Substitutions in a nanobody against a Streptomyces carrier domain-containing protein

The target was a carrier domain-containing protein from Streptomyces, possibly a single domain of it.

Target sequence: MNTESVVNGNELEIAAMLEAAISADLELPDGQRVDWHMTFVELGLDSAAVVAVSGVAGERLGLEVPPEWLFDHPTIHDLARFLARKTSPEDDRV

Starting nanobody, numbered sequentially rather than by an antibody scheme: EVQLVESGGGLVQAGGSLRLSCVASGITLSGSINAWYRQPPGNERDWVATINNKHKNYADSVKGRFTVSRDNAKNTLYLQMNSLEPEDTATYYCWDNRDNIWGQGTLVTVSS

Modelled complex:
């Protein structure tokens, strides 16, 4: 256990992970940022890219991330906030 | 200094065509995410089209009529606008993902 669930629940870390997944899918050069407030459509993701990013997000967070959530929360900022709530467990650590 | 300069706007009749250009200096457009936005008179700026390494995406209102492209040798982003409608009247802006860089805009007026 340790602290992995707290780390996974951090909104900023989730946003950074989503940015990295999108950057990899679009083959962006190292160091080029992805705007957290542009919609995935405005960034140029097609349906296949949305599925790919949702799969990466699910793998990294240890939960199922349906591609539909990217339509419901269509920016890195909105999706990261939503996923942070999904990965914010009640801590029982001491 | 980094600069994006749009050109090619003007007055055109409905049903007509225009090709907008955006020349970049200080950055290379190839490999980036580039987009066109437009601001109709008295309204907010709207997304029009995006081109990246893999895909081109379009707003529903322009799909099938507008085409975005890049010429790497000229470091230039283009927007081919066909079947223009009065609702396409706006100042069109070029955008590059690096540092959220915008051009100064080029006015397109479509008369009925």
């Amino acid at each position: 256990m340790n602290t992995e669930s707290v780390v996974n629940g951090n909104e900023l870390e989730i946003a950074a992970m989503l940015e990295a997944a999108i950057s990899a899918d679009l083959e962006l050069p190292d160091g080029q940022r992805v705007d957290w407030h542009m919609t995935f459509v405005e960034l140029g993701l097609d349906s296949a890219a949305v599925v790919a990013v949702s799969g990466v997000a699910g793998e990294r967070l240890g939960l199922e991330v349906p591609p539909e959530w990217l339509f419901d929360h269509p920016t890195i900022h909105d999706l990261a906030r939503f996923l942070a709530r999904k990965t914010s467990p009640e801590d029982d650590r001491v | 200094e980094v600069q994006l300069v749009e050109s090619g706007g003007g007055l055109v009749q409905a049903g007509g065509s225009l090709r907008l250009s955006c020349v970049a200096s200080g950055i290379t457009l190839s490999g980036s995410i580039n987009a066109w936005y437009r601001q109709p008179p008295g309204n907010e700026r709207d997304w029009v089209a995006t081109i990246n390494n893999k895909h081109k995406n379009y707003a529903d209102s322009v799909k099938g009529r507008f085409t975005v492209s890049r010429d790497n040798a000229k470091n230039t982003l283009y927007l081919q606008m066909n079947s223009l409608e009065p609702e396409d009247t706006a100042t069109y802006y070029c955008w590059d993902n690096r540092d959220n860089i915008w051009g100064q805009g080029t006015l397109v007026t479509v008369s009925s």

All structures and effects on binding described here came from calculation, not from experiment.

Round 1. N34L in CDR1 and N97Q in CDR3 were made in the starting design, the first incumbent, and the pair underperformed it badly in silico. Binder position 34 had no lasting contact with the target as either residue. N97 had hydrogen-bonded to target Q32 and the backbone of target R33. The longer glutamine kept the R33 bond and reached the backbone of target D35, but target Q32 lost its bonds to both position 97 and binder S32, which may have outweighed the gain. The starting design stayed.

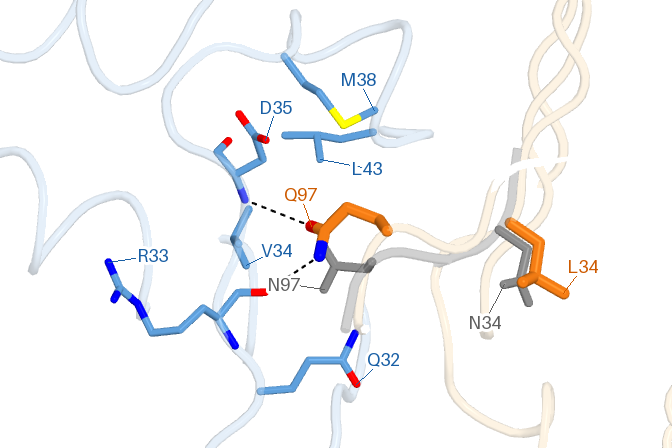
N97Q and N34L, with old side chains in gray, new ones in orange, and target residues including Q32, R33 and D35 in blue. Throughout, dashed lines are the polar contacts of just the one model drawn; some don't hold up in repeat predictions, and the text doesn't count them.

Round 2. The calculation strongly disfavored I33Y in CDR1 combined with N53Y in CDR2. Binder I33 had rested against a hydrophobic cluster of target L26, L28 and L43, while N53 hydrogen-bonded to the backbone of target L26 and E27. The variant could not be placed reliably on the target, so its contacts were unknown. Two bulky rings along the same stretch of target may have crowded it, and neither was kept.

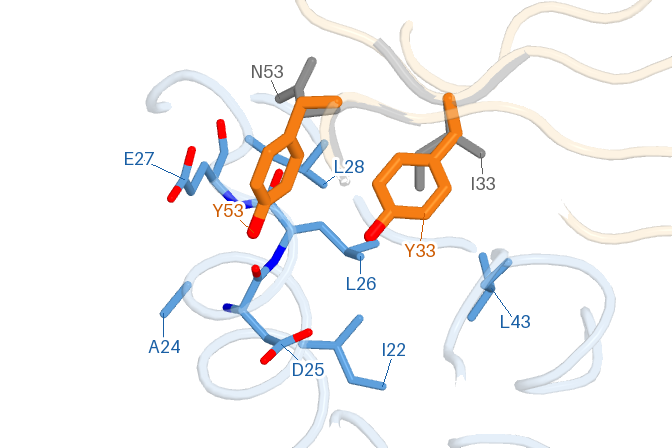
I33Y and N53Y laid onto the incumbent's pose, near target L26, E27, L28 and L43.

Round 3. Two CDR2 substitutions, N52K and N57Q, underperformed by a wide margin in silico and were dropped. Both asparagines had hydrogen-bonded to the target's main chain, N52 at L43 and G44, and N57 at V41 and L45. No dependable pose emerged for the variant. Backbone bonds demand precise distances and angles, so longer side chains may have overshot their partners, even though glutamine retains the amide.

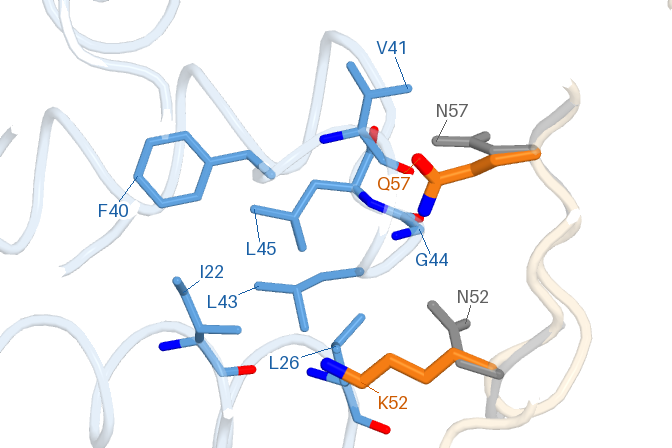
N52K and N57Q superimposed on the incumbent's pose, with target V41, L43, G44 and L45.

Round 4. G31N in CDR1 came with T50I in CDR2, and the result was heavily disfavored by the calculation. Binder G31 had only grazed target L28, P29 and Q32, whereas T50 lay against target E42, L43 and G44 and hydrogen-bonded to the E42 backbone. Isoleucine is branched like threonine but lacks the hydroxyl for that bond. This was a plausible cost, though the variant's placement was uncertain and losing a flexible glycine could also have mattered. The incumbent stood.

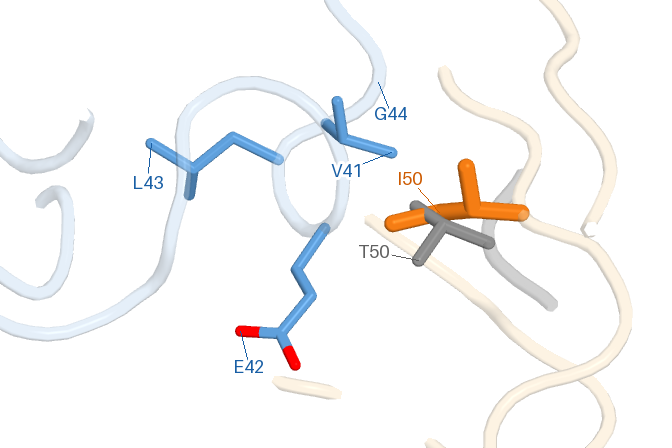
T50I beside target V41, E42, L43 and G44.

Round 5. With S30E in CDR1 and H55R in CDR2, the design outperformed the incumbent in silico. Binder H55 had touched target G44 and D46 and hydrogen-bonded to D46. Arginine, long and positively charged, formed salt bridges with both target D25 and D46, bonded to the G44 backbone and lay along L45 and D46. Elsewhere, binder I33 lost contact with target L43, and binder N52 lost its bond to target G44. Position 30 made no persistent contact before or after, so the arginine was the likelier source of the gain, although it was not tested alone. Both substitutions entered the new incumbent.

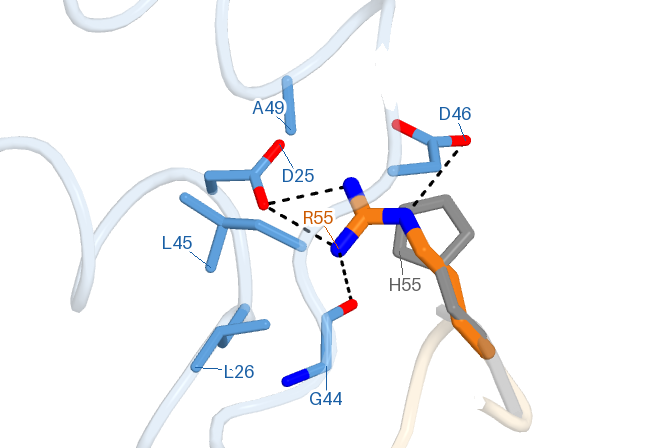
H55R among target D25, G44, L45 and D46.

Round 6. N53H and R55L, both in CDR2, were sharply disfavored by the calculation and discarded. In the incumbent, N53 hydrogen-bonded to the backbone of target E27 and R55 spanned target D25 and D46. The variant had no trustworthy pose, but a leucine side chain can form neither salt bridges nor hydrogen bonds. It probably suited that acidic patch poorly, while the histidine's share remained unknown.

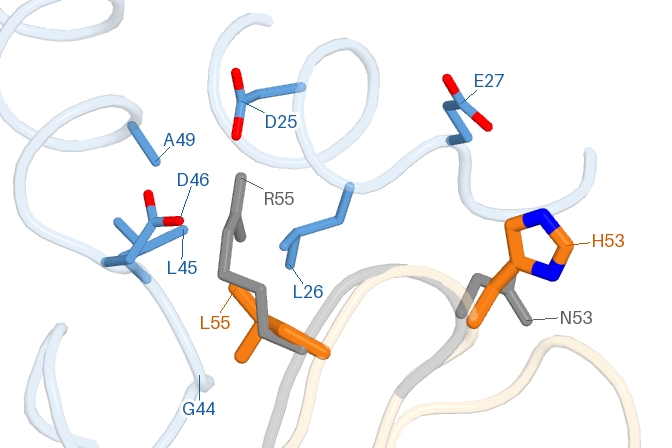
R55L and N53H with target D25, E27, G44 and D46.

Round 7. N34L and N97Q were tried again, now alongside E30 and R55, and the calculation favored them over the incumbent. Binder position 34 still made no steady contact. Q97 again gave up the bond to target Q32 and bonded to the backbone of target R33 and D35, but this time it also nestled against target D35 and M38. That closer fit may have helped, although the contacts did not fully explain the reversal from round 1. A pair's computed effect could evidently depend on the rest of the binder. Both substitutions were carried forward.

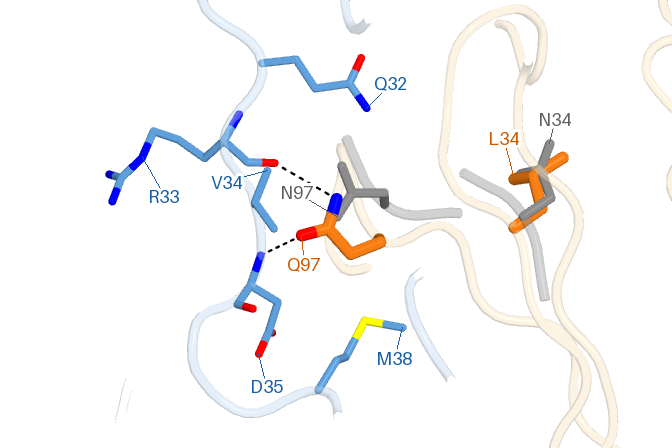
N97Q and N34L with target Q32, R33, V34, D35 and M38.

Round 8. The variant carrying S32R in CDR1 and R55Y in CDR2 greatly underperformed the new incumbent in silico. Binder S32 by now only brushed target Q32, while R55 still paired with target D25 and D46. Tyrosine can donate a hydrogen bond but offers no positive charge to two carboxylates. That loss was a reasonable suspect, although no reliable pose was available to check it. Neither change was retained.

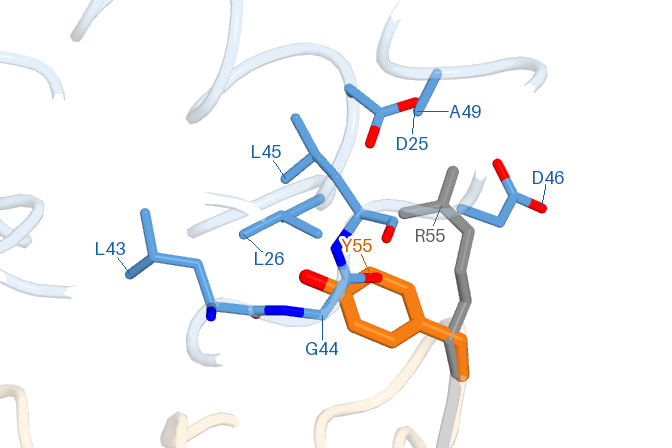
R55Y laid onto the incumbent's pose, near target D25, G44 and D46.

Round 9. G31Q in CDR1 and K54R in CDR2 were strongly disfavored by the calculation, leaving the incumbent in place. Binder K54 had made both a salt bridge and a backbone hydrogen bond with target D25, and G31 skimmed target L28, P29 and Q32. The variant's contacts could not be established. Since arginine preserved the charge, the trouble may have been its broader tip, or a side chain at position 31 where the loop needed glycine.

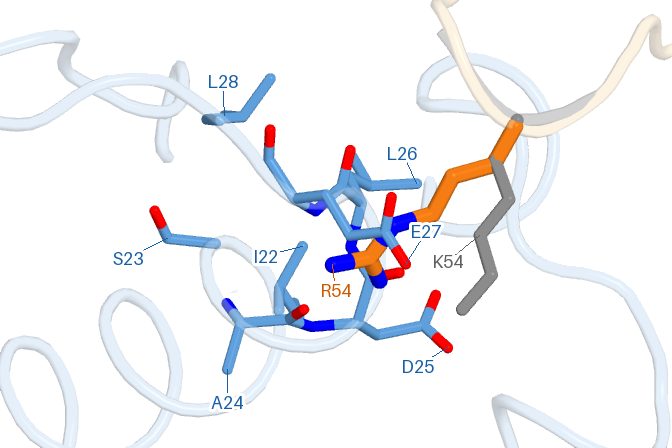
K54R overlaid on the incumbent's pose, along target I22 to L28.

Round 10. Pairing N52M in CDR2 with Q97D in CDR3 gave a design that underperformed severely in silico and was set aside. Methionine could not replace the side-chain hydrogen bonding of N52, which had engaged the backbone of target L43. Aspartate was shorter than Q97 and would have brought a negative charge close to target D35. Either could have done the damage, and the predicted complex was too uncertain to tell.

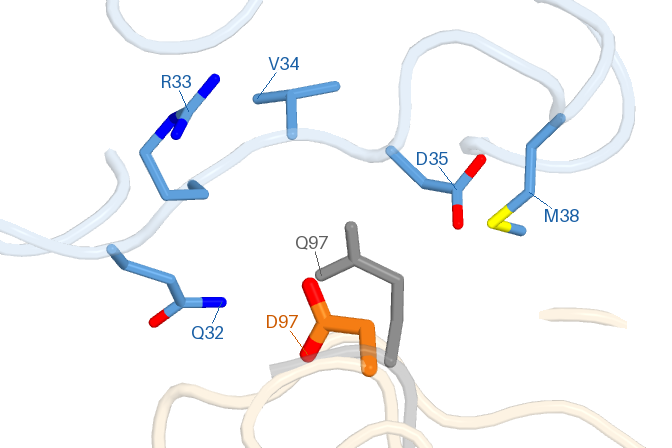
Q97D placed on the incumbent's pose, beside target R33, D35 and M38.

Round 11. S32E in CDR1 and R98G in CDR3 followed, and the calculation disfavored them by a large margin. Both positions had faced target Q32, with S32 touching it lightly and R98 resting against it. Glycine removed that side chain and may have loosened CDR3, while glutamate added negative charge against an already acidic target. These remained inferences, since no credible pose was found. The incumbent was unchanged.

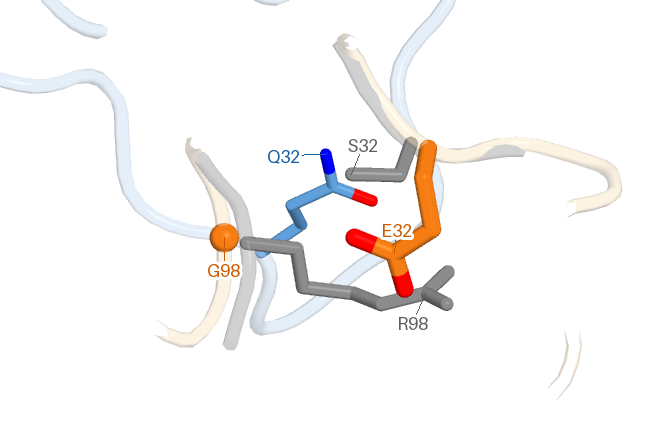
R98G and S32E laid onto the incumbent's pose, with target Q32.

Round 12. I33V in CDR1 with N53I in CDR2 underperformed markedly in silico and was not kept. Binder I33 had pressed against target L28, whereas valine, one carbon smaller, only skimmed target L26, L28, Q32 and L43. Position 53 made marginal contact with target L26 and E27 both before and after, and binder Q97 lost its contact with target M38. Looser hydrophobic packing was a likely cause, though the two substitutions were not separated.

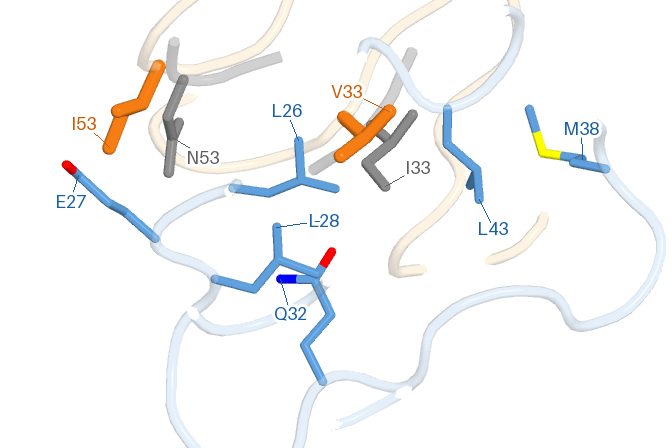
I33V and N53I near target L26, E27, L28 and L43.

Round 13. The calculation heavily disfavored S32N in CDR1 together with N52W in CDR2, and the incumbent stayed. Binder S32 had little contact to lose at target Q32, but N52 held a hydrogen bond to the backbone of target L43. The variant could not be positioned with confidence. Tryptophan may have been too large for a site so near the target's main chain, as lysine and methionine may have been earlier.

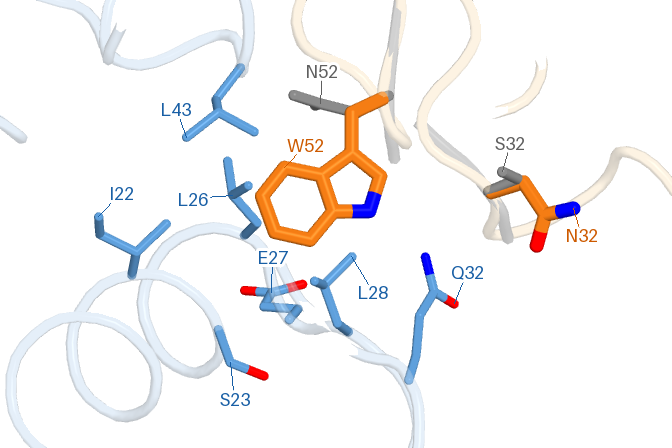
N52W and S32N superimposed on the incumbent's pose, with target L26, L28, Q32 and L43.

Round 14. N53F in CDR2 and R98S in CDR3 left the design underperforming by a wide margin in silico, so both were dropped. Binder N53 had only grazed target L26 and E27, and R98 lay against target Q32. Serine may have been too short to keep that contact, or phenylalanine too bulky for its site. With no dependable pose, these modest contacts did not explain so large a decline.

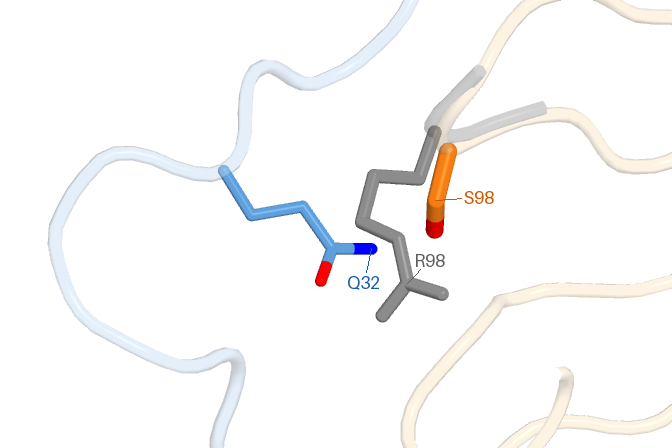
R98S overlaid on the incumbent's pose, next to target Q32.

Round 15. G31S in CDR1 accompanied a second try of R55Y, and this pair was strongly disfavored by the calculation. Binder G31 had been in only faint contact with target L28, P29 and Q32, while replacing R55 again removed the charge that paired with target D25 and D46. The variant's placement was unresolved. Three pairs that removed R55 had now fared poorly, which suggested that the arginine mattered, and the incumbent kept it.

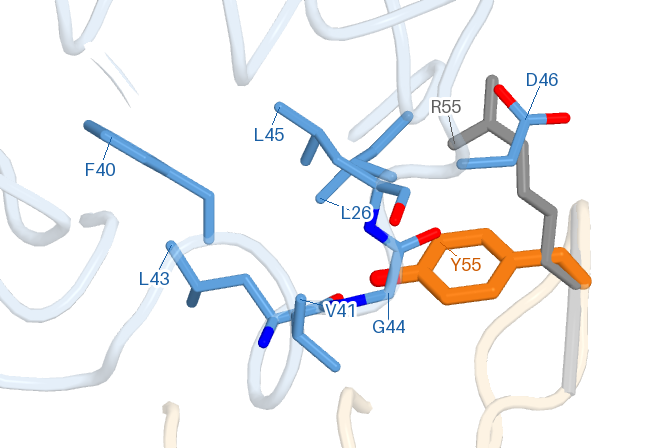
R55Y laid onto the incumbent's pose, among target L43, G44, L45 and D46.

Round 16. Together, N57P in CDR2 and R98H in CDR3 underperformed badly in silico. Proline stayed against target G44 but, lacking a side-chain amide, lost the bonds from N57 to the backbone of target V41 and L45. H98 kept contact with target Q32 and added a hydrogen bond to it. Packing also lapsed between binder T50, R55 and Q97 and target E42, D46 and M38, respectively. The new bond apparently could not offset this wider loosening, and the incumbent held.

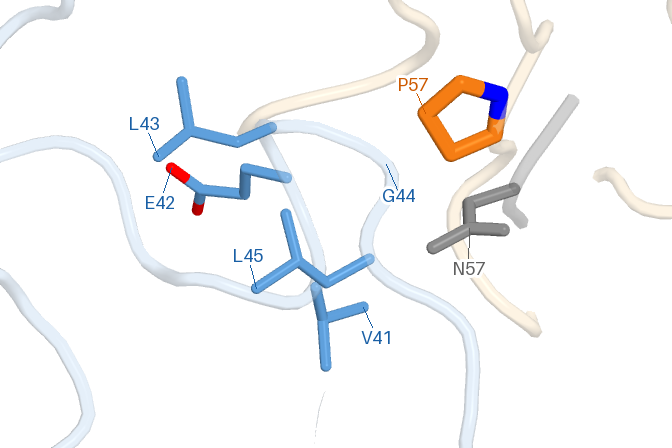
N57P beside target V41 to L45.

Round 17. N57S in CDR2 and Q97H in CDR3 were sharply disfavored by the calculation and were not adopted. The short serine made no lasting contact, giving up the bonds to the backbone of target V41 and L45. Histidine touched target V34 in place of the glutamine's bonds to target R33 and D35 and its packing against D35 and M38. Losing backbone anchors in two loops at once probably accounted for the result.

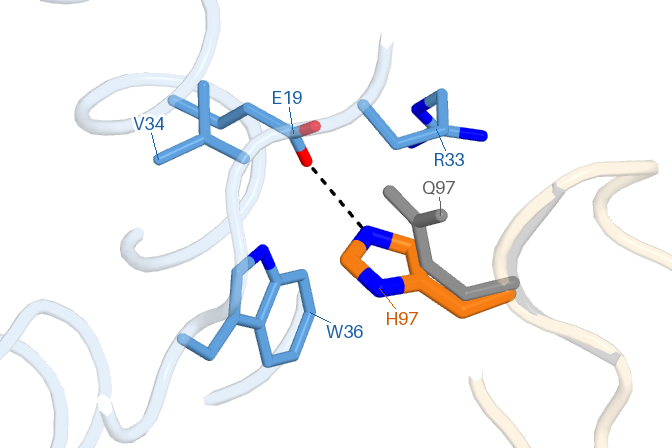
Q97H with the old binder laid onto the new pose, near target E19, R33, V34 and W36.

The best design overall was the incumbent from round 7, carrying S30E, N34L, H55R and N97Q. It outperformed the starting nanobody in silico, and its interface was predicted with confidence.

Final sequence: EVQLVESGGGLVQAGGSLRLSCVASGITLEGSILAWYRQPPGNERDWVATINNKRKNYADSVKGRFTVSRDNAKNTLYLQMNSLEPEDTATYYCWDQRDNIWGQGTLVTVSS

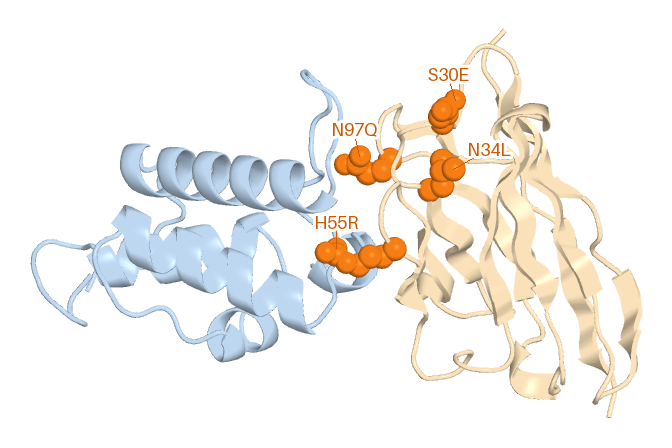
The whole final complex, with the target in pale blue, the binder in pale orange and the side chains that differ from the start as orange spheres.

Against this target, the predictions favored positive charge in CDR2, with binder R55 spanning target D25 and D46 and binder K54 also pairing with D25. They favored compact polar side chains at binder T50, N52 and N57, which hydrogen-bonded to the target backbone between V41 and L45. At binder position 97, glutamine reached the backbone of target R33 and D35, but it was favored, together with L34, only once E30 and R55 were present. Packing completed the modelled interface: binder I33 met target L28, framework W47 met target V41 and E42, W95 met target M38, and R98 met target Q32.

The predictions argued against removing the charge at binder position 55, resizing or removing the polar groups that bonded to the target backbone, replacing G31, I33 or R98, and putting bulky residues at position 53. Because every substitution came in a pair, these cautions rested on recurring patterns and lost contacts rather than on tests of single residues.